Sequence changes in a nanobody designed against the toxin RelE

The starting design is a 122-residue nanobody (VHH) that uses all three CDR loops to sit against the helices and an adjoining strand of its target, the addiction module toxin RelE from Bacteroidota. The structures and the effect of every mutation come from computational prediction rather than measurement.

Target sequence: MNYKVRTIQPFDKQAKRYLKKYPSLKSELATLISELEQTPDIGTSIGHDCYKIRIAIASKGKGKSGGARVITCAVVKDAEVYLLYMYDKSEQSTVTDKELLKLLEYID

Starting nanobody: EVQLVESGGGLVQPGGSLRLSCAASGFPFDLHVMAWYRQAPGKGRELVAGINIFGRTDYADSVKGRFTISRDNAKNTLYLQMNSLRPEDTAVYYCAASPSFYPITGVEFPYWGQGTLVTVSS

Numbering is sequential along each chain, with no antibody scheme applied. In CDR1, L31 rests against target K16. In CDR2, I53 makes a backbone hydrogen bond to target K26, F54 lies across target K26, L29, A30 and I33, and R56 forms a salt bridge with target E37. In CDR3, F101 touches target A15, Y102 sits against target V5, I33 and E37 while hydrogen bonding to that glutamate, and P103 leans on target R6. Each candidate is made from the best design so far, called the reference, and compared with it.

1. Mutating I to E at position 53, in CDR2, gives a candidate that ranks lower than the reference. The isoleucine's link to target K26 is a backbone hydrogen bond, which glutamate could in principle keep, yet the mutant has no reliable predicted placement on RelE. The contacts don't explain the loss, though evidently a nearby lysine is not enough to make an acidic side chain useful.

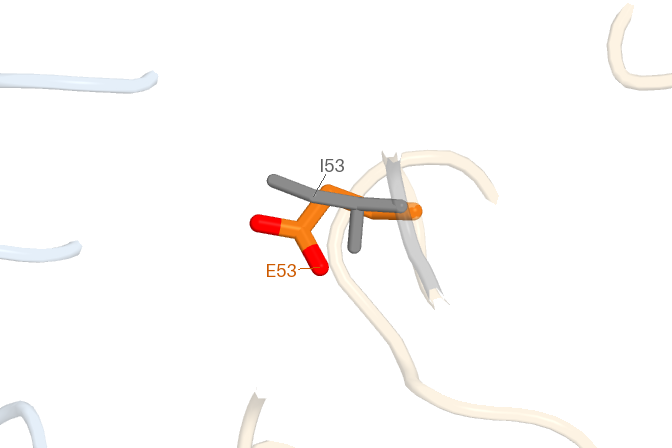
I to E at position 53, overlaid on the earlier pose, with the old side chain gray and the new one orange; target residues, blue in close-ups, are too distant to appear here. These views use one predicted model apiece and draw its polar contacts as dashes; the discussion ignores those that don't recur across predictions.

2. With G to W at position 106, in CDR3, the design underperforms in silico. The glycine only grazes target R6, and with tryptophan the prediction cannot settle on a binding mode. There may be too little room for an indole ring, or the loop may need the backbone freedom of glycine.

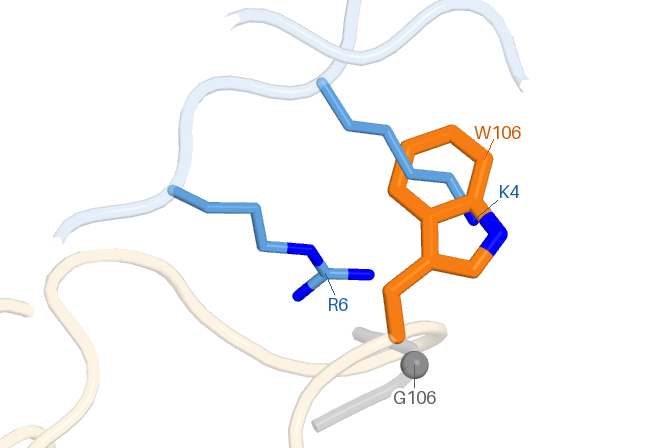
G to W at position 106, superimposed on the earlier pose beside target K4 and R6.

3. Changing Y to H at position 102, also in CDR3, lowers the ranking. Tyrosine covers the nonpolar target residues V5 and I33 and hydrogen bonds to target E37, while the histidine complex is too uncertain to assign contacts. Histidine keeps a ring, but a smaller and more polar one, which probably suits that greasy surface less well.

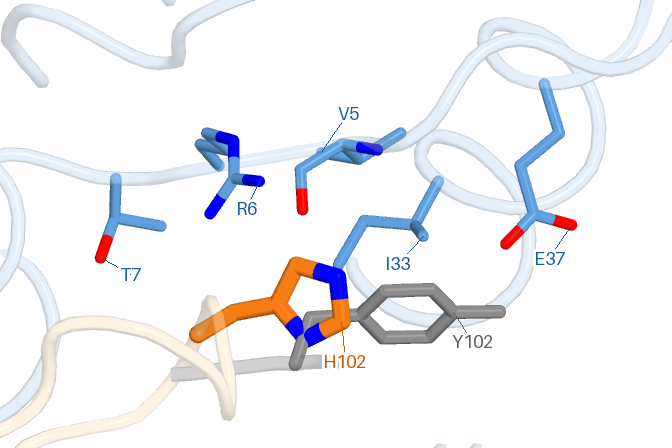
Y to H at position 102, with target V5, R6, T7, I33 and E37.

4. The candidate carrying F to R at position 101 underperforms the reference in silico. This CDR3 phenylalanine rests on A15 in a target helix, and its replacement leaves the nanobody without a dependable pose. An alanine methyl group offers nothing to compensate a charge, so the cost of stripping water from arginine is a likely cause.

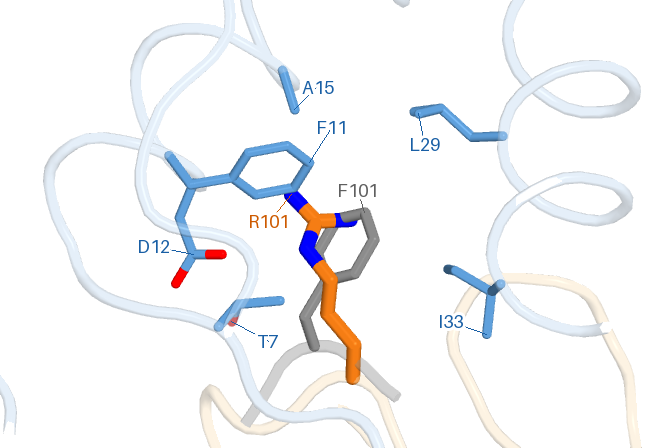
F to R at position 101, laid onto the earlier pose near target F11, D12 and A15.

5. F to S at position 101 ranks below the reference. Where phenylalanine meets target A15, serine yields no trustworthy arrangement of the two proteins. Serine is small and neutral, so arginine's charge and length cannot be the whole story at this position. Both mutations remove hydrophobic surface, which is the simpler inference.

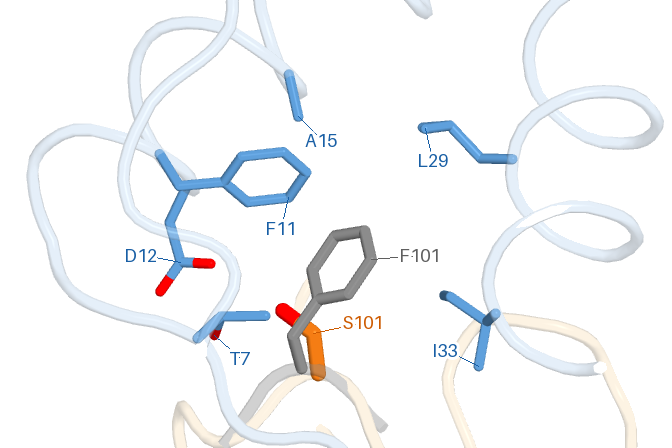
F to S at position 101, placed on the earlier pose with target residues including F11, D12 and A15.

6. Swapping Y to R at position 102 produces a lower-ranking design. Since the tyrosine hydrogen bonds to target E37, arginine might seem a natural salt bridge partner, but no convincing complex emerges. Tyrosine also lies on target V5 and I33, and a guanidinium group is presumably a poor match for those side chains.

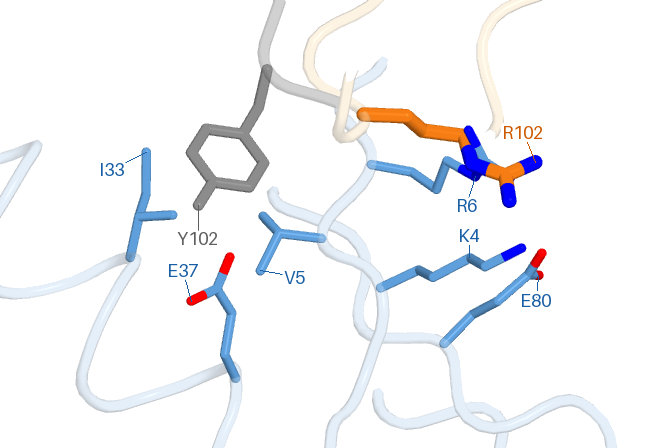
Y to R at position 102, overlaid on the earlier pose near target V5, R6, I33 and E37.

7. In CDR2, F to Q at position 54 underperforms in silico. The phenyl ring spreads over one face of a target helix, touching K26, L29, A30 and I33, whereas the glutamine variant cannot be placed with confidence. That face is largely hydrocarbon, including the stem of the lysine, and a flexible amide probably covers it poorly.

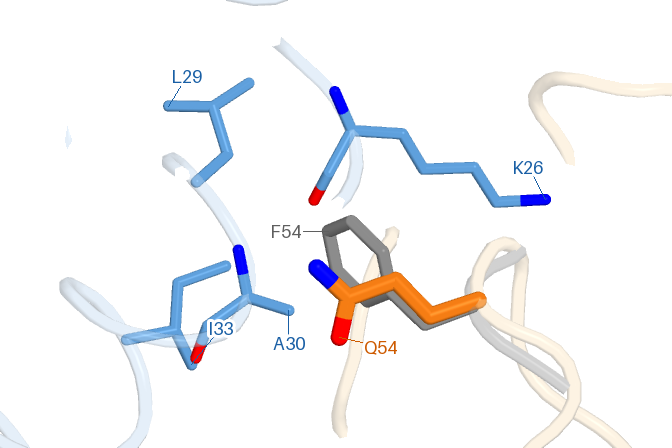
F to Q at position 54, superimposed on the earlier pose against target K26, L29, A30 and I33.

8. The mutation F to D at position 54 ranks lower than the reference. The ring that covers target K26, L29, A30 and I33 is gone, and the docking becomes uncertain. Any attraction between aspartate and the lysine apparently fails to pay for putting a short, charged group on a mostly nonpolar patch.

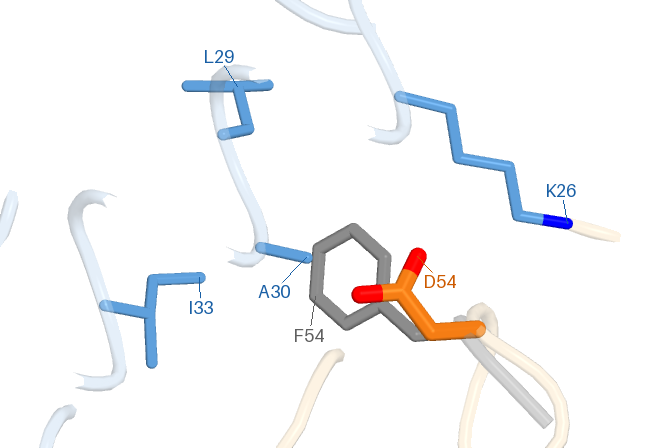
F to D at position 54, laid onto the earlier pose beside target K26, L29, A30 and I33.

9. A candidate with Y to K at position 102 underperforms in silico. Tyrosine's contacts with target V5, I33 and E37 give way to an ill-defined complex. Lysine behaves like arginine here, which suggests that covering the hydrophobic residues matters more than offering a positive charge to the glutamate.

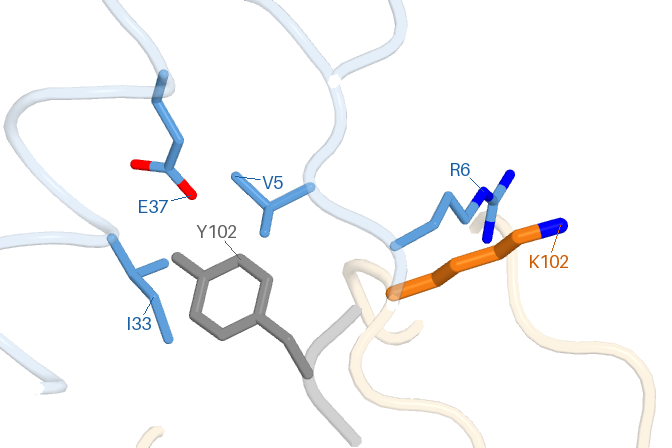
Y to K at position 102, set on the earlier pose with target V5, R6, I33 and E37.

10. After F to N at position 101, the design ranks lower. The prediction gives no firm pose to compare with phenylalanine's packing on target A15. Asparagine falls between serine and arginine in size and all three lose ground, so polarity looks like the shared problem.

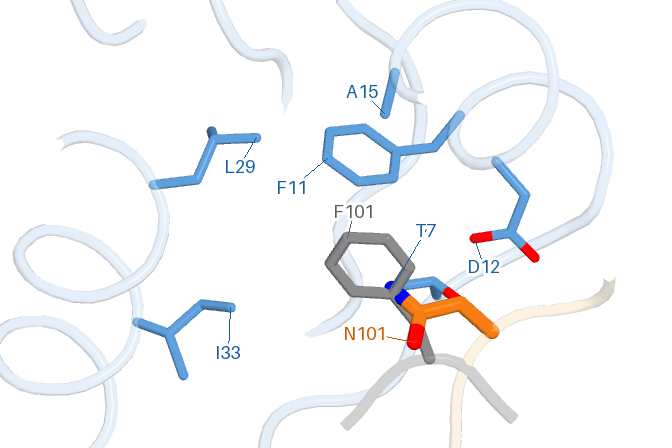
F to N at position 101, among target T7, F11, D12, A15, L29 and I33.

11. F to S at position 54 underperforms in silico, and the starting design remains the reference. Serine is too short to span target K26, L29, A30 and I33 as the ring does, and the nanobody's placement is unresolved. Together with glutamine and aspartate, it points to a need for a substantial nonpolar side chain here.

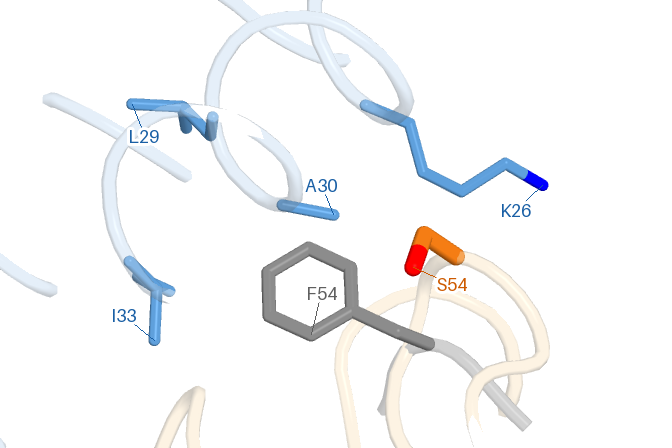
F to S at position 54, facing target K26, L29, A30 and I33.

12. With P to N at position 103, in CDR3, the candidate ranks far higher and becomes the reference. Asparagine keeps proline's contact with target R6 and adds a hydrogen bond to the backbone of target T7. Other binder residues adjust too: T105 gains a backbone hydrogen bond to target R6, R56 gains a hydrogen bond to target S34, and Y102 picks up contact with target T7 while losing its hydrogen bond to target E37. An amide is a good partner for the exposed backbone of a strand, and removing proline's constraint may also let the loop settle against it. This mutation alone cannot separate the two effects.

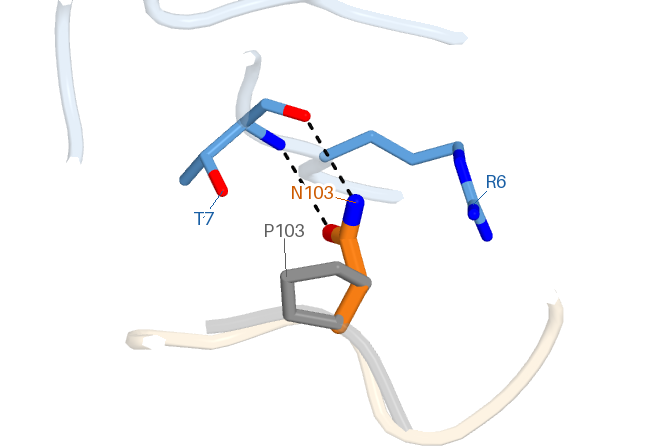
P to N at position 103, with the old binder laid onto the new pose beside target R6 and T7.

13. Y to R at position 102, now made alongside N103, ranks far lower than the new reference. Tyrosine here nestles against target V5, T7 and I33, and with arginine the model loses any clear binding mode. Because this reference already lacks the tyrosine's hydrogen bond to target E37, the likely cause is disrupted packing or a partly buried charge.

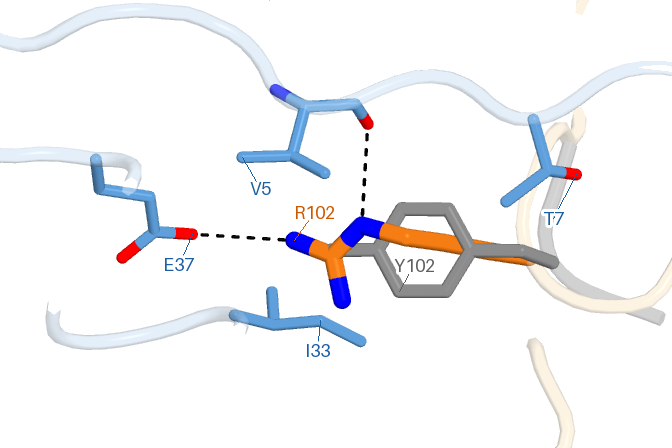
Y to R at position 102, surrounded by target V5, T7, I33 and E37.

14. Mutating P to E at position 99, early in CDR3, gives a design that outperforms the reference in silico. The backbone hydrogen bond to target K16 survives, and the glutamate side chain adds a salt bridge to the same lysine. The gain plausibly comes from adding a well-placed opposite charge while preserving the existing contact. E99 is carried forward with N103.

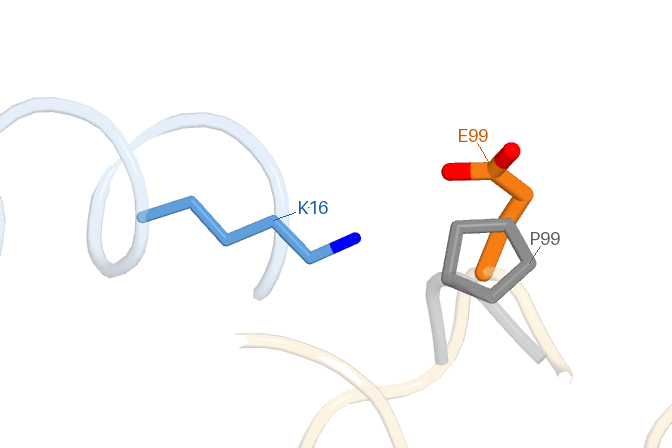
P to E at position 99, next to target K16.

15. R to D at position 56, in CDR2, ranks about level with the reference. Arginine's salt bridge to target E37 disappears, aspartate finds no consistent partner, and binder F54 loses contact with target L29. It is notable that a charge reversal costs so little. Salt bridges exposed to water often contribute little net energy, which may be the case here. The reference keeps R56.

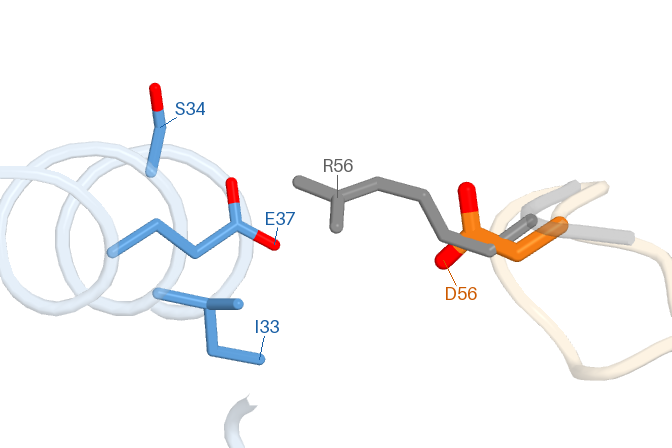
R to D at position 56, with target I33, S34 and E37.

16. The candidate with F to I at position 101 ranks higher. In the current reference, phenylalanine contacts target F11, D12, A15 and L19, while isoleucine lies against target D12 and K16. The contacts alone don't explain the gain, since the new partners are charged residues. One possibility is that a compact, branched side chain fits against their hydrocarbon portions while keeping the nonpolar character that arginine, serine and asparagine lack. I101 joins E99 and N103 in the reference.

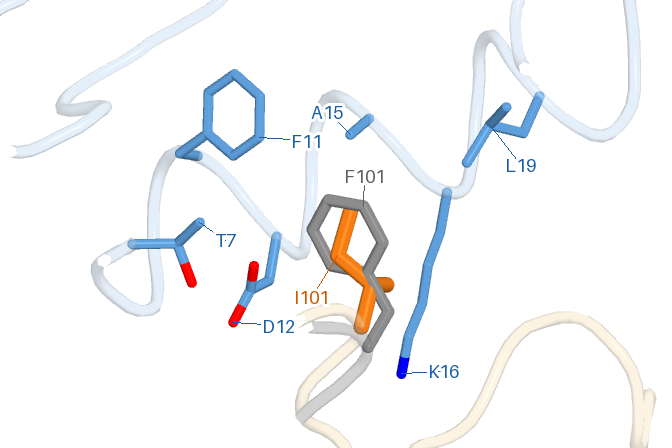
F to I at position 101, among target T7, F11, D12, A15, K16 and L19.

17. Changing Y to L at position 102 leaves the ranking essentially unchanged. Leucine retains tyrosine's contacts with target V5, T7 and I33 and also reaches target R6. Elsewhere, binder R56 gains a hydrogen bond to target S34 and binder I101 a backbone hydrogen bond to target D12, with no clear net benefit. In this background, hydrophobic bulk seems sufficient without a ring or hydroxyl. The reference retains Y102.

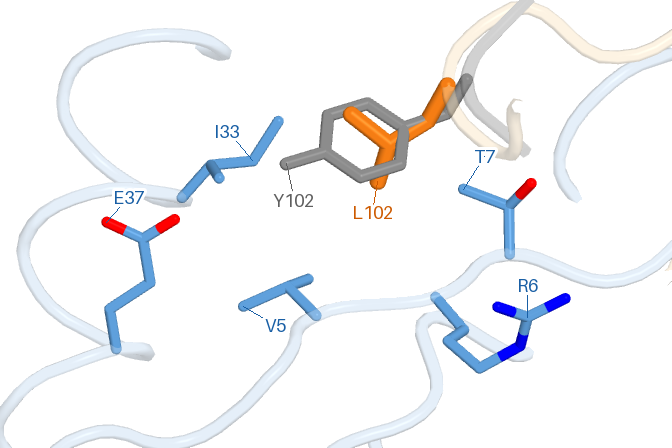
Y to L at position 102, against target V5, R6, T7, I33 and E37.

The best design overall is candidate 16, which combines P to E at position 99, F to I at position 101 and P to N at position 103, all in CDR3. It ranks far higher than the starting design, and its interface is predicted with confidence.

Final nanobody: EVQLVESGGGLVQPGGSLRLSCAASGFPFDLHVMAWYRQAPGKGRELVAGINIFGRTDYADSVKGRFTISRDNAKNTLYLQMNSLRPEDTAVYYCAASESIYNITGVEFPYWGQGTLVTVSS

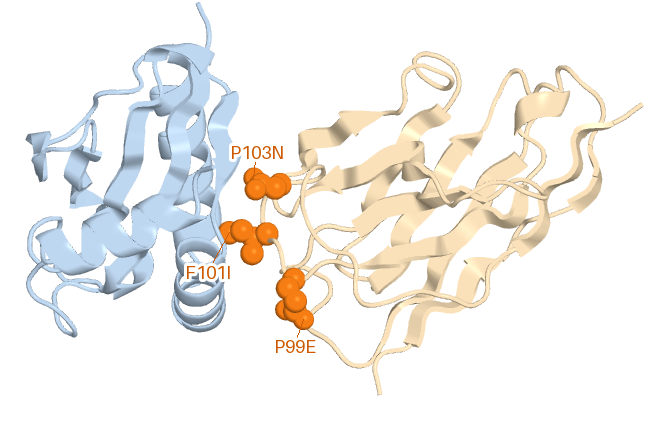
The whole final complex, with the target pale blue, the binder pale orange and the side chains that differ from the start shown as orange spheres.

For this face of RelE, the predictions favor hydrophobic side chains at binder positions 54, 101 and 102. Phenylalanine at 54 covers the target helix from K26 to I33 and ranks above every polar replacement tried. Isoleucine at 101, beside target D12 and K16, is preferred to phenylalanine. At 102, either tyrosine or leucine serves to cover target V5, T7 and I33.

Around that core, the predictions favor polar groups with specific partners. Asparagine at 103, bonded to the backbone of target T7, gives the largest gain, and glutamate at 99 pairs with target K16. The final model also has backbone hydrogen bonds from binder I53 to target K26 and from binder T105 to target R6, with binder L31 resting on target L19 and K20. The salt bridge from binder R56 to target E37 appears dispensable.

The changes to avoid, by these predictions, are polar or charged residues at binder positions 54 and 101, histidine, lysine or arginine at 102, glutamate at 53 and tryptophan at 106. A complementary charge is favored where it adds to an existing contact, as at 99, and disfavored where it replaces hydrophobic packing.